# Varying an antibody Fv against a metal-sulfur cluster assembly factor

Target, a bacterial metal-sulfur cluster assembly factor: MVDKEKVITALRDVYDPEIGVNVVDLGLIKELKIDNDNVTVDMVLTIPGCPLREYMISQVRETVESVEGVKSVTVNLLDDVWSW

Starting Fv, with each chain numbered sequentially: VH: EVQLVESGGGLVQPGGSLRLSCAASGFTDDFHIDHWVRQAPGKGLEWVAATVSILDYTTYADSVKGRFTISADTSKNTAYLQMNSLRAEDTAVYYCARLQLDDGLLKEYWGQGTLVTVSS VL: DIQMTQSPSSLSASVGDRVTITCRASQSVYYPLAWYQQKPGKAPKLLIYSTMFLYSGVPSRFSGSRSGTDFTLTISSLQPEDFATYYCQQRGKSYTFGQGTKVEIK

Predicted complex (target, then binder):
């Protein structure tokens, strides 16, 4: 069974390429769903249309894939504007 | 238009304290990061500290941890750098800089700098 | 803090020359990198952010790239206003600058 807290901890090592703060502390991770060994990450970007969006998806996916027990990762970029 | 103005520099003895201010004007009510960056006379740039608006998130260069504290007063749109236990090697021009989210774009602003001299 | 080793520390060039400046990160972990220009007595100006993207208003003769832990700023055809000191800055965990490269008129 994949541990949700280990996934969140791992995501704190993924940094927004324009701001340099991790994606968890910035509030970019909107939902994290675990279904057995399959993880789904719903997230937003700090800047809509960011040219580094594929880089961000790749970094999030690879980081979560490295967590013990994870077999597959789906990353969904939401259309929502990042806000506080 | 956004403008950053540093103040509070001056001459101080080793072991002393100073508080620098970075007053922002023309700022929109949006996400930003405030930085302090210093430059010793004739030397390169050295990042000192950062604070992220609306997150209680601060980070410091190793050289100043435990001695310097970055903070902000959002009601005055002003960032601060409290510098304690000052040393000669802290002598520098101190710049404030802001990375500002403005209508979906990140923009960067710098002040003109304020001189801090730490000398007997 | 990640260390950024910048090379060369200085160079002499003529107007029209192609200039290349390199920063190397002390660790293999990729963080976004910025490039700055600074003239004496002035605050730094941002040129490149996120390794390769031009900041607003920066001439297209400036470009940035990465190969592994090596980051490069290139000025394709040096202009008189480009004689300055250039700094890289990594932007992750900490915001560490390289030590600078002074570009001088030959």
């Amino acid at each position: 069974m994949v541990d949700k807290e280990k996934v969140i901890t791992a995501l704190r090592d993924v940094y927004d390429p324009e701001i340099g703060v991790n994606v968890v502390d910035l509030g970019l991770i909107k939902e994290l769903k675990i279904d057995n060994d399959n993880v789904t990450v719903d997230m937003v970007l700090t800047i809509p249309g960011c040219p580094l969006r594929e880089y961000m998806i790749s970094q999030v996916r690879e980081t979560v894939e490295s967590v013990e027990g994870v077999k597959s990762v789906t990353v969904n970029l939401l259309d929502d504007v990042w806000s506080w | 238009e956004v403008q950053l103005v540093e103040s509070g520099g001056g001459l101080v003895q080793p072991g002393g304290s100073l508080r620098l201010s970075c007053a922002a004007s023309g700022f929109t009510d949006d996400f930003h990061i405030d930085h302090w960056v210093r430059q010793a006379p004739g030397k390169g740039l050295e990042w000192v500290a950062a604070t992220v608006s609306i997150l209680d998130y601060t980070t410091y260069a190793d050289s100043v941890k435990g001695r310097f504290t970055i903070s902000a007063d959002t009601s005055k749109n002003t960032a601060y750098l409290q510098m304690n236990s000052l040393r000669a090697e802290d002598t520098a021009v101190y710049y404030c800089a802001r990375l500002q989210l403005d209508d979906g774009l990140l923009k960067e602003y710098w002040g003109q700098g304020t001189l801090v001299t730490v000398s007997s | 803090d990640i260390q950024m080793t910048q090379s060369p520390s200085s160079l002499s060039a003529s107007v029209g020359d192609r200039v290349t400046i390199t920063c190397r990160a002390s660790q293999s972990v990729y963080y976004p990198l910025a490039w700055y220009q600074q003239k004496p007595g002035k605050a730094p100006k941002l040129l490149i952010y996120s390794t390769m993207f031009l900041y607003s208003g920066v001439p297209s003769r400036f470009s940035g790239s990465r190969s592994g832990t090596d980051f490069t700023l290139t000025i394709s055809s040096l202009q008189p206003e480009d004689f300055a000191t250039y700094y890289c800055q990594q932007r992750g965990k900490s915001y560490t600058f390289g030590q600078g490269t002074k570009v001088e008129i030959k």

All structures and changes in binding were predicted, not measured.

## Round 1

With VH Tyr57 to Ser, VH Gly104 to Glu and VL Ser50 to Ala, the complex was predicted to form about as readily as before. VH Ser57 gave up the tyrosine's packing against target Val21 and Asp25, and VL Ala50 lost a hydrogen bond to the target's Pro17 backbone. VH position 104 stayed peripheral. The lost contacts may have been dispensable, or the effects offset. The starting design remained the reference.

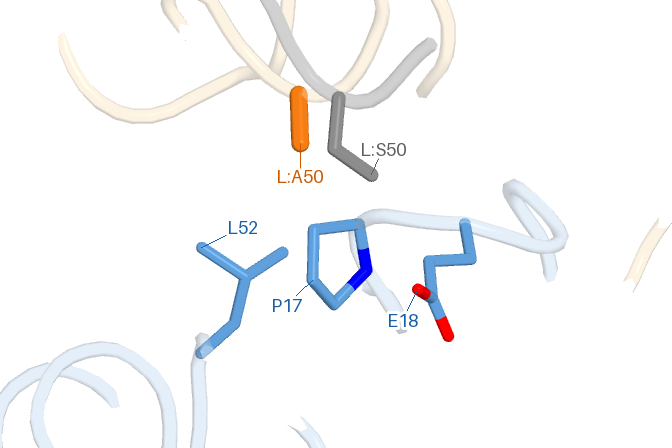
VL Ser50 to Ala near target Pro17, Glu18 and Leu52, with the old side chain gray, the new one orange and target residues blue. Dashes in these pictures mark polar contacts in a single prediction; some don't hold up in repeat predictions, and the text doesn't count them.

## Round 2

VH Leu55 to Ile, compared with the reference, produced tighter predicted binding. In CDR-H2, leucine had touched target Leu26 and Trp84, whereas isoleucine kept only Leu26. Its earlier branch point may have suited the loop, though the contacts alone did not explain the gain. This design became the reference.

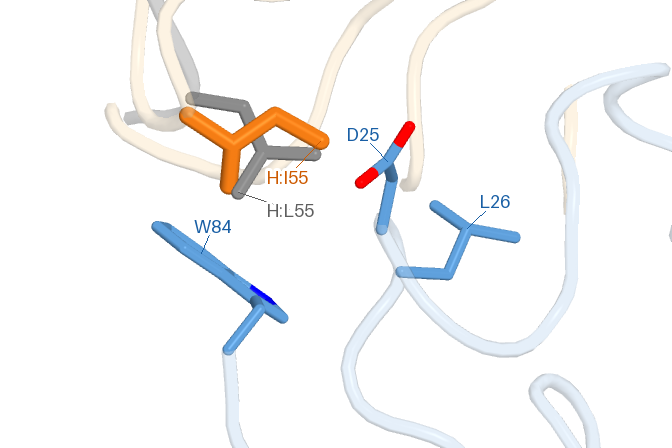
VH Leu55 to Ile near target Asp25, Leu26 and Trp84.

## Round 3

For VH Ile54 to Leu, VH Leu99 to Tyr and VL Tyr95 to Arg, the computed consequence was a large loss. VL Tyr95 had hydrogen-bonded to the backbone of target Ile19 and Gly20 and packed against Gly20; arginine kept only the Gly20 bond. VH Tyr99 shifted from target Ile19 to Glu18, and VH Leu54 traded packing on target Trp84 for a backbone hydrogen bond. A looser grip around target Ile19 was one possible cause.

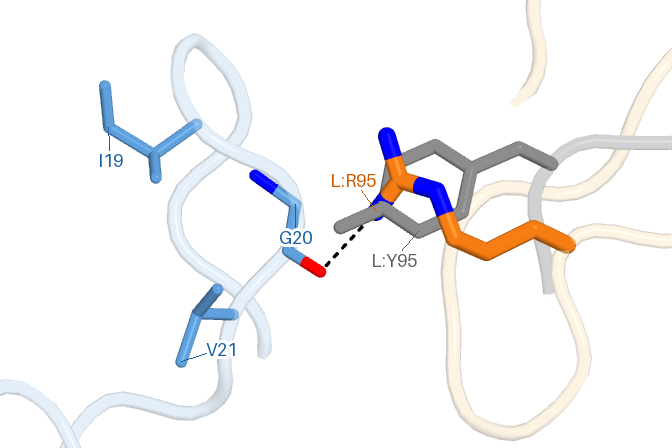
VL Tyr95 to Arg near target Ile19, Gly20 and Val21.

## Round 4

After VH Asp30 to Ser, VH Tyr57 to Asp and VL Tyr95 to Leu, the complex was expected to form far less readily. No reliable binding arrangement emerged, leaving the new contacts unknown. VH Asp57 might have repelled target Asp25, and VL Leu95 lacked a hydroxyl for hydrogen bonding, but neither swap was tested alone.

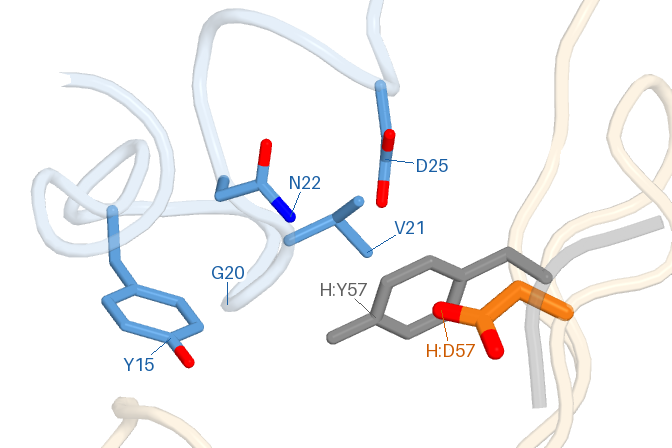
VH Tyr57 to Asp near target Val21, Asn22 and Asp25.

## Round 5

VH Tyr57 to Arg, VL Tyr31 to Thr and VL Gly92 to Glu produced much looser modelled binding. VH Arg57 formed a salt bridge with target Asp25 but left Val21. VL Thr31 lost contact with target Tyr15, which VL Glu92 now touched, and packing on target Glu18 and Leu52 was lost elsewhere. The new charge pair apparently could not compensate.

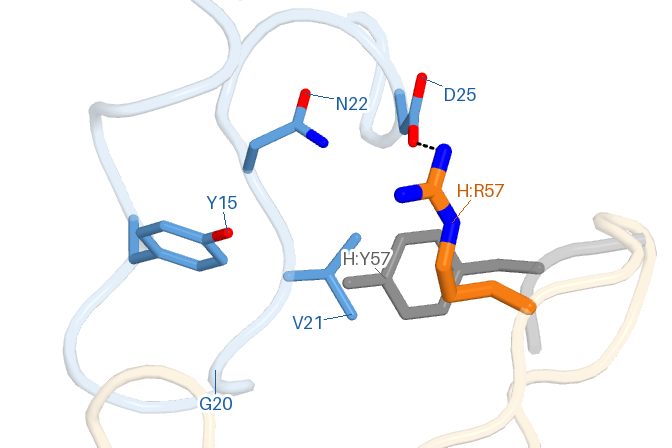
VH Tyr57 to Arg near target Val21, Asn22 and Asp25.

## Round 6

VH Ile55 to Val brought a large predicted loss. Valine, one carbon shorter, touched target Trp84 instead of Leu26. Since leucine and isoleucine had both reached Leu26, side-chain length seemed to matter here, and early branching alone was not enough.

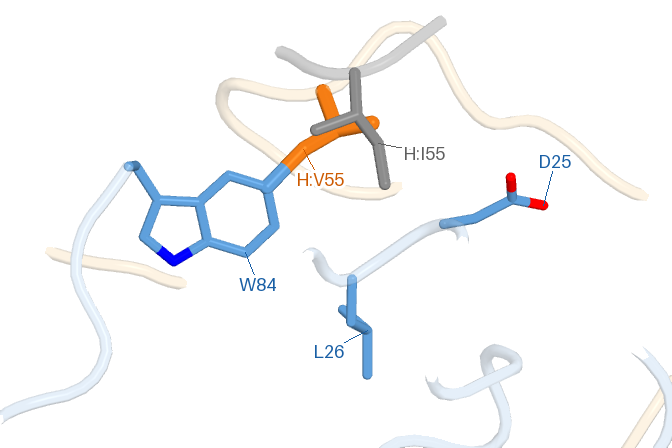
VH Ile55 to Val near target Asp25, Leu26 and Trp84.

## Round 7

With VH Phe31 to Ile, VH Ile33 to Met and VL Gly92 to His, the complex was predicted to form less readily. In CDR-H1, Phe31 had spanned target Ile19, Leu26, Trp82 and Trp84, but isoleucine reached only the tryptophans. VH Met33 preserved contact with target Ile19, and VL His92 added packing on target Tyr15. Poorer filling of the hydrophobic patch may have outweighed that addition.

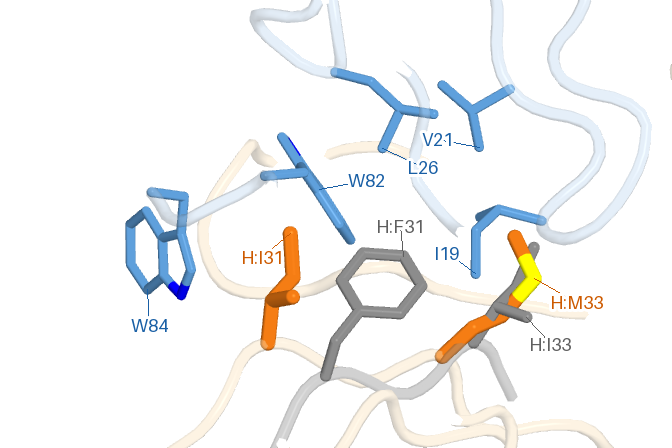
VH Phe31 to Ile and VH Ile33 to Met near target Ile19, Leu26, Trp82 and Trp84.

## Round 8

VH Phe31 to Tyr, compared with the reference, produced far looser predicted binding. The model could no longer place the Fv with confidence. The only addition was a hydroxyl, which suggested that the greasy site around the ring lacked either room or a hydrogen-bond partner for it.

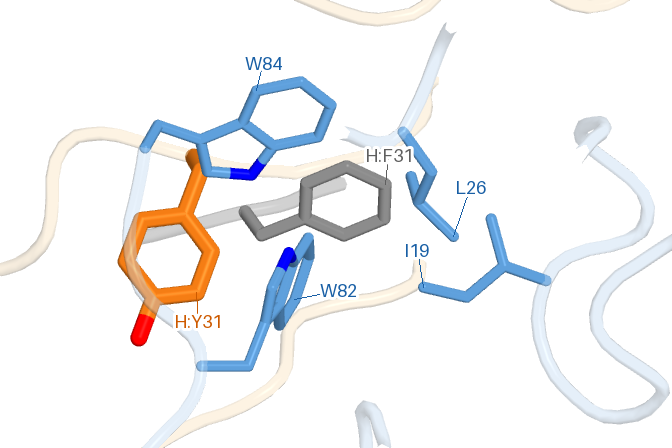
VH Phe31 to Tyr near target Ile19, Leu26, Trp82 and Trp84.

## Round 9

For VL Ser50 to Phe, the computed result was a large loss. The ring lay against target Pro17, Leu52 and Tyr55, replacing serine's hydrogen bond to the Pro17 backbone. Alanine had also lacked that bond in round 1 without an overall penalty, so crowding was the likelier explanation. More contact did not mean a better fit.

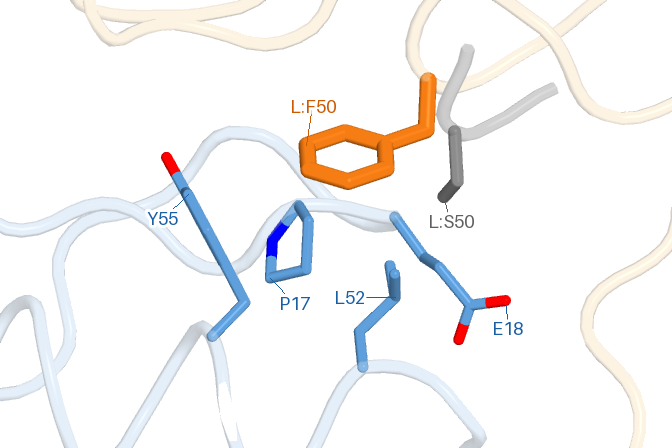
VL Ser50 to Phe near target Pro17, Glu18, Leu52 and Tyr55.

## Round 10

After VH Leu106 to Val, VL Pro32 to Asn and VL Arg91 to Lys, the complex was expected to form far more readily. VL Asn32 kept proline's packing on target Pro17 and added a hydrogen bond to the target's Tyr15 backbone. VH Val106 retained target Glu18 but released Ile47, while VH Leu101 gained target Ile19, Ile47 and Trp82. VL Lys91 made only glancing contacts. Both the new bond and the repacked CDR-H3 could have helped, and all three swaps entered the reference.

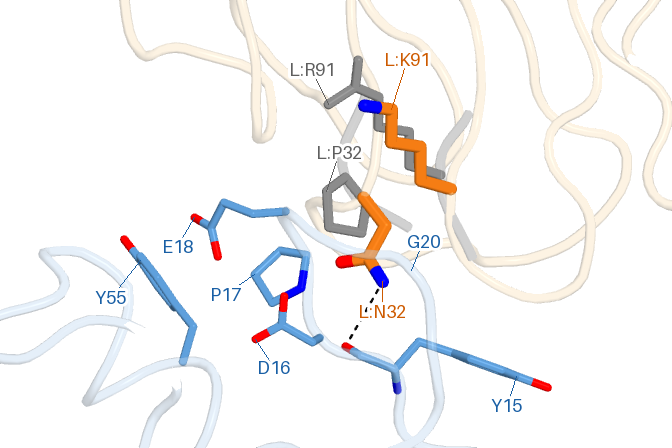
VL Pro32 to Asn and VL Arg91 to Lys near target Tyr15, Pro17, Glu18 and Gly20.

## Round 11

VH Phe31 to Met, VH Tyr57 to Lys and VL Tyr31 to Ile produced looser modelled binding. VH Met31 held target Ile19 and Trp82 but missed Leu26 and Trp84. VH Lys57 paired with target Asp25 while leaving Val21, and VL Ile31 exchanged target Leu52 for Pro17. Again, a salt bridge seemed insufficient to offset lost aromatic packing.

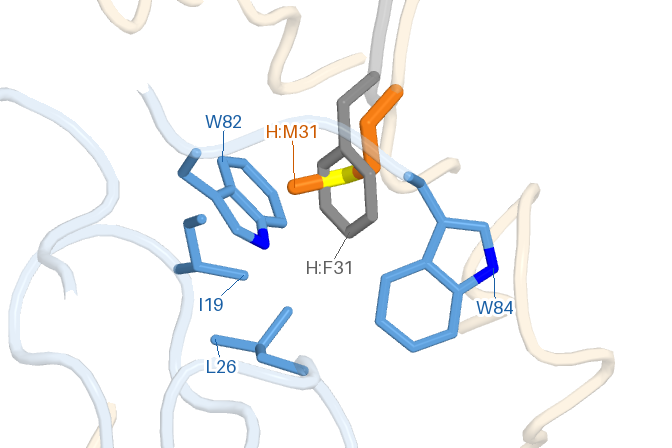
VH Phe31 to Met near target Ile19, Leu26, Trp82 and Trp84.

## Round 12

VH Phe31 to Val, VH Leu99 to Arg and VL Lys93 to Ile brought a large predicted loss. VH Val31 reached only target Trp82. VH Arg99 hydrogen-bonded to the target's Glu18 backbone, but VL Tyr49 and Ser50 lost their contacts with that residue. VL Ile93 still touched target Tyr15. An underfilled patch and a disturbed Glu18 site were both plausible causes.

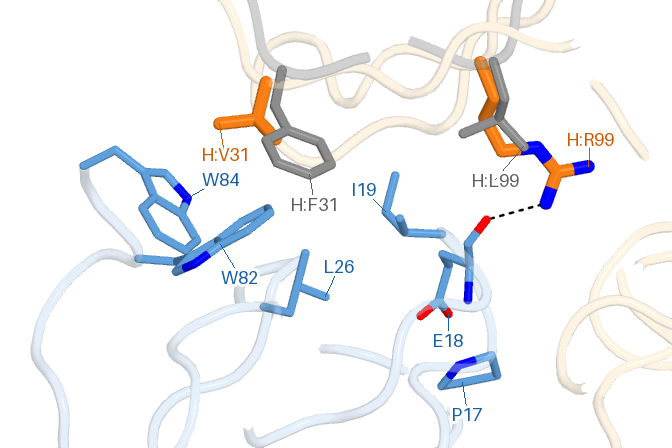
VH Phe31 to Val and VH Leu99 to Arg near target Glu18, Ile19, Leu26, Trp82 and Trp84.

## Round 13

With VH Ile54 to Pro, VL Tyr30 to Gly and VL Lys93 to Gly, the complex was predicted to form about as readily. VH Pro54 preserved packing on target Trp84. The glycines gave up packing on target Gln59 and Tyr15, while VL Met52 gained target Leu52 and VL Lys91 bonded to the target's Glu18 backbone. These changes may have balanced, and the reference was kept.

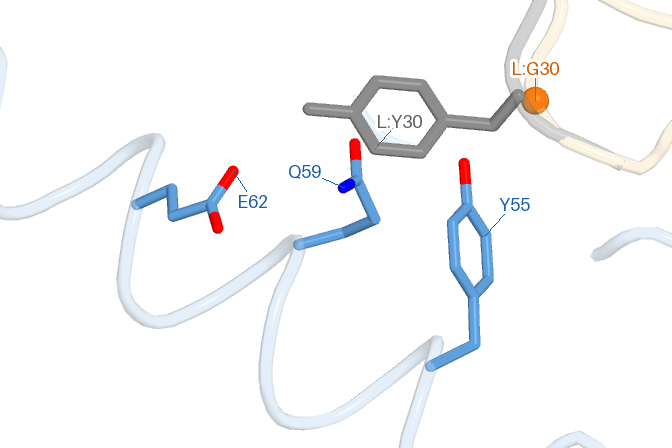
VL Tyr30 to Gly near target Tyr55, Gln59 and Glu62.

## Round 14

VH Val106 to Ala, VL Tyr30 to Asn and VL Tyr95 to Ala produced much looser computed binding. VL Asn30 added a hydrogen bond to target Gln59, but neither alanine held a lasting contact. Their predecessors had gripped the target's Glu18 to Gly20 stretch, and VH Ile33 and Leu101 also let go of target Ile19. Releasing this loop probably cost more than the outlying bond returned.

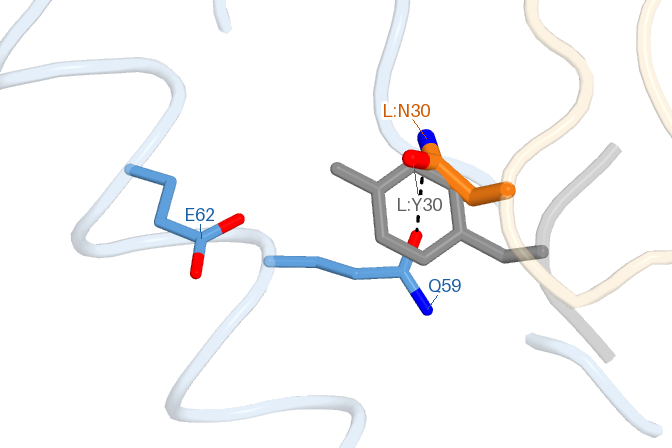
VL Tyr30 to Asn near target Gln59 and Glu62.

## Round 15

For VL Phe53 to Ile, VL Gly92 to His and VL Lys93 to Gly, the predicted consequence was a gain. VL Ile53 kept target Pro51 and ceded target Leu52 to VL Met52. VL His92 took over packing on target Tyr15 from VL Lys93, and VL Lys91 bonded to the target's Glu18 backbone. VL His92 and Gly93 had each appeared earlier without an overall gain, so they may have worked as a pair, or VL Ile53 may have contributed. This design became the reference.

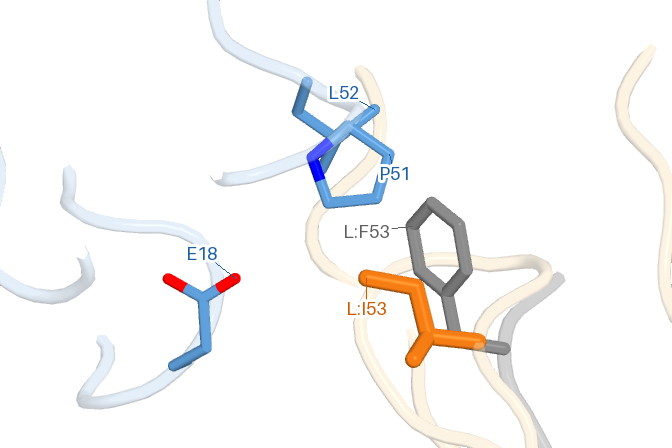
VL Phe53 to Ile near target Glu18, Pro51 and Leu52.

## Round 16

After VH Leu101 to Glu, VL Asn32 to Leu and VL Ser50 to Tyr, the complex was expected to form far less readily. VH Glu101 kept target Ile47 but lost Ile19 and Trp82, nonpolar partners ill suited to a charge. VL Leu32 could only pack against target Tyr15, forfeiting the backbone bond. VL Tyr50 replaced a hydrogen bond to target Glu18 with the same packing phenylalanine had made in round 9. Any of these could have hurt.

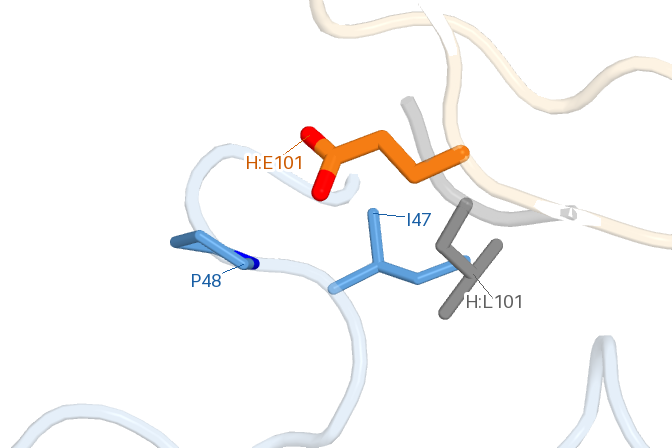
VH Leu101 to Glu near target Ile47 and Pro48, with the old binder laid onto the new pose.

## The final design

The round 15 design was the best overall, with a confidently modelled interface and far better predicted binding than the start. It carried VH Ile55 and Val106, and VL Asn32, Ile53, Lys91, His92 and Gly93.

Final Fv: VH: EVQLVESGGGLVQPGGSLRLSCAASGFTDDFHIDHWVRQAPGKGLEWVAATVSIIDYTTYADSVKGRFTISADTSKNTAYLQMNSLRAEDTAVYYCARLQLDDGLVKEYWGQGTLVTVSS VL: DIQMTQSPSSLSASVGDRVTITCRASQSVYYNLAWYQQKPGKAPKLLIYSTMILYSGVPSRFSGSRSGTDFTLTISSLQPEDFATYYCQQKHGSYTFGQGTKVEIK

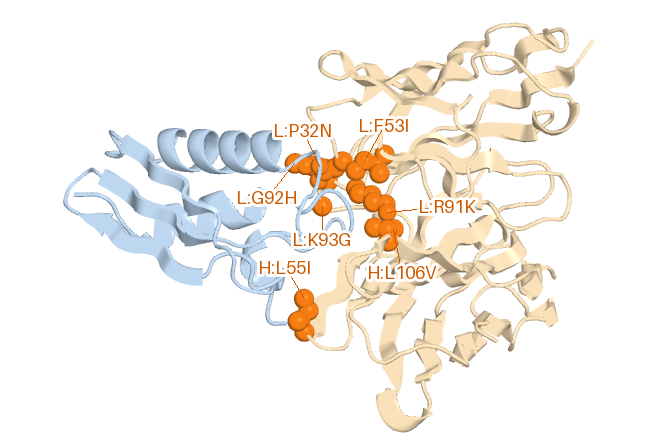
The final complex, with the target pale blue, the binder pale orange and side chains that differ from the start as orange spheres.

## What the target wanted

The predictions favored nonpolar cover for target Ile19, Leu26, Ile47, Trp82 and Trp84. VH Phe31 was central, supported by VH Ile33, Ile54 and Leu101. Isoleucine did best at VH 55, although it made no steady contact in the final model.

Along the target's Tyr15 to Gly20 loop, they favored hydrogen bonds to the backbone from VL Asn32, Lys91 and Tyr95, a small residue at VL 50, and packing from VL His92 and VH Val106. Much of this evidence came from combined swaps.

They disfavored tyrosine at VH 31, valine at VH 55 and a bulky ring at VL 50. Designs that shrank VH Phe31, replaced VL Tyr95 or put a charge at VH 57 or 101 also fared worse, though those swaps were never isolated.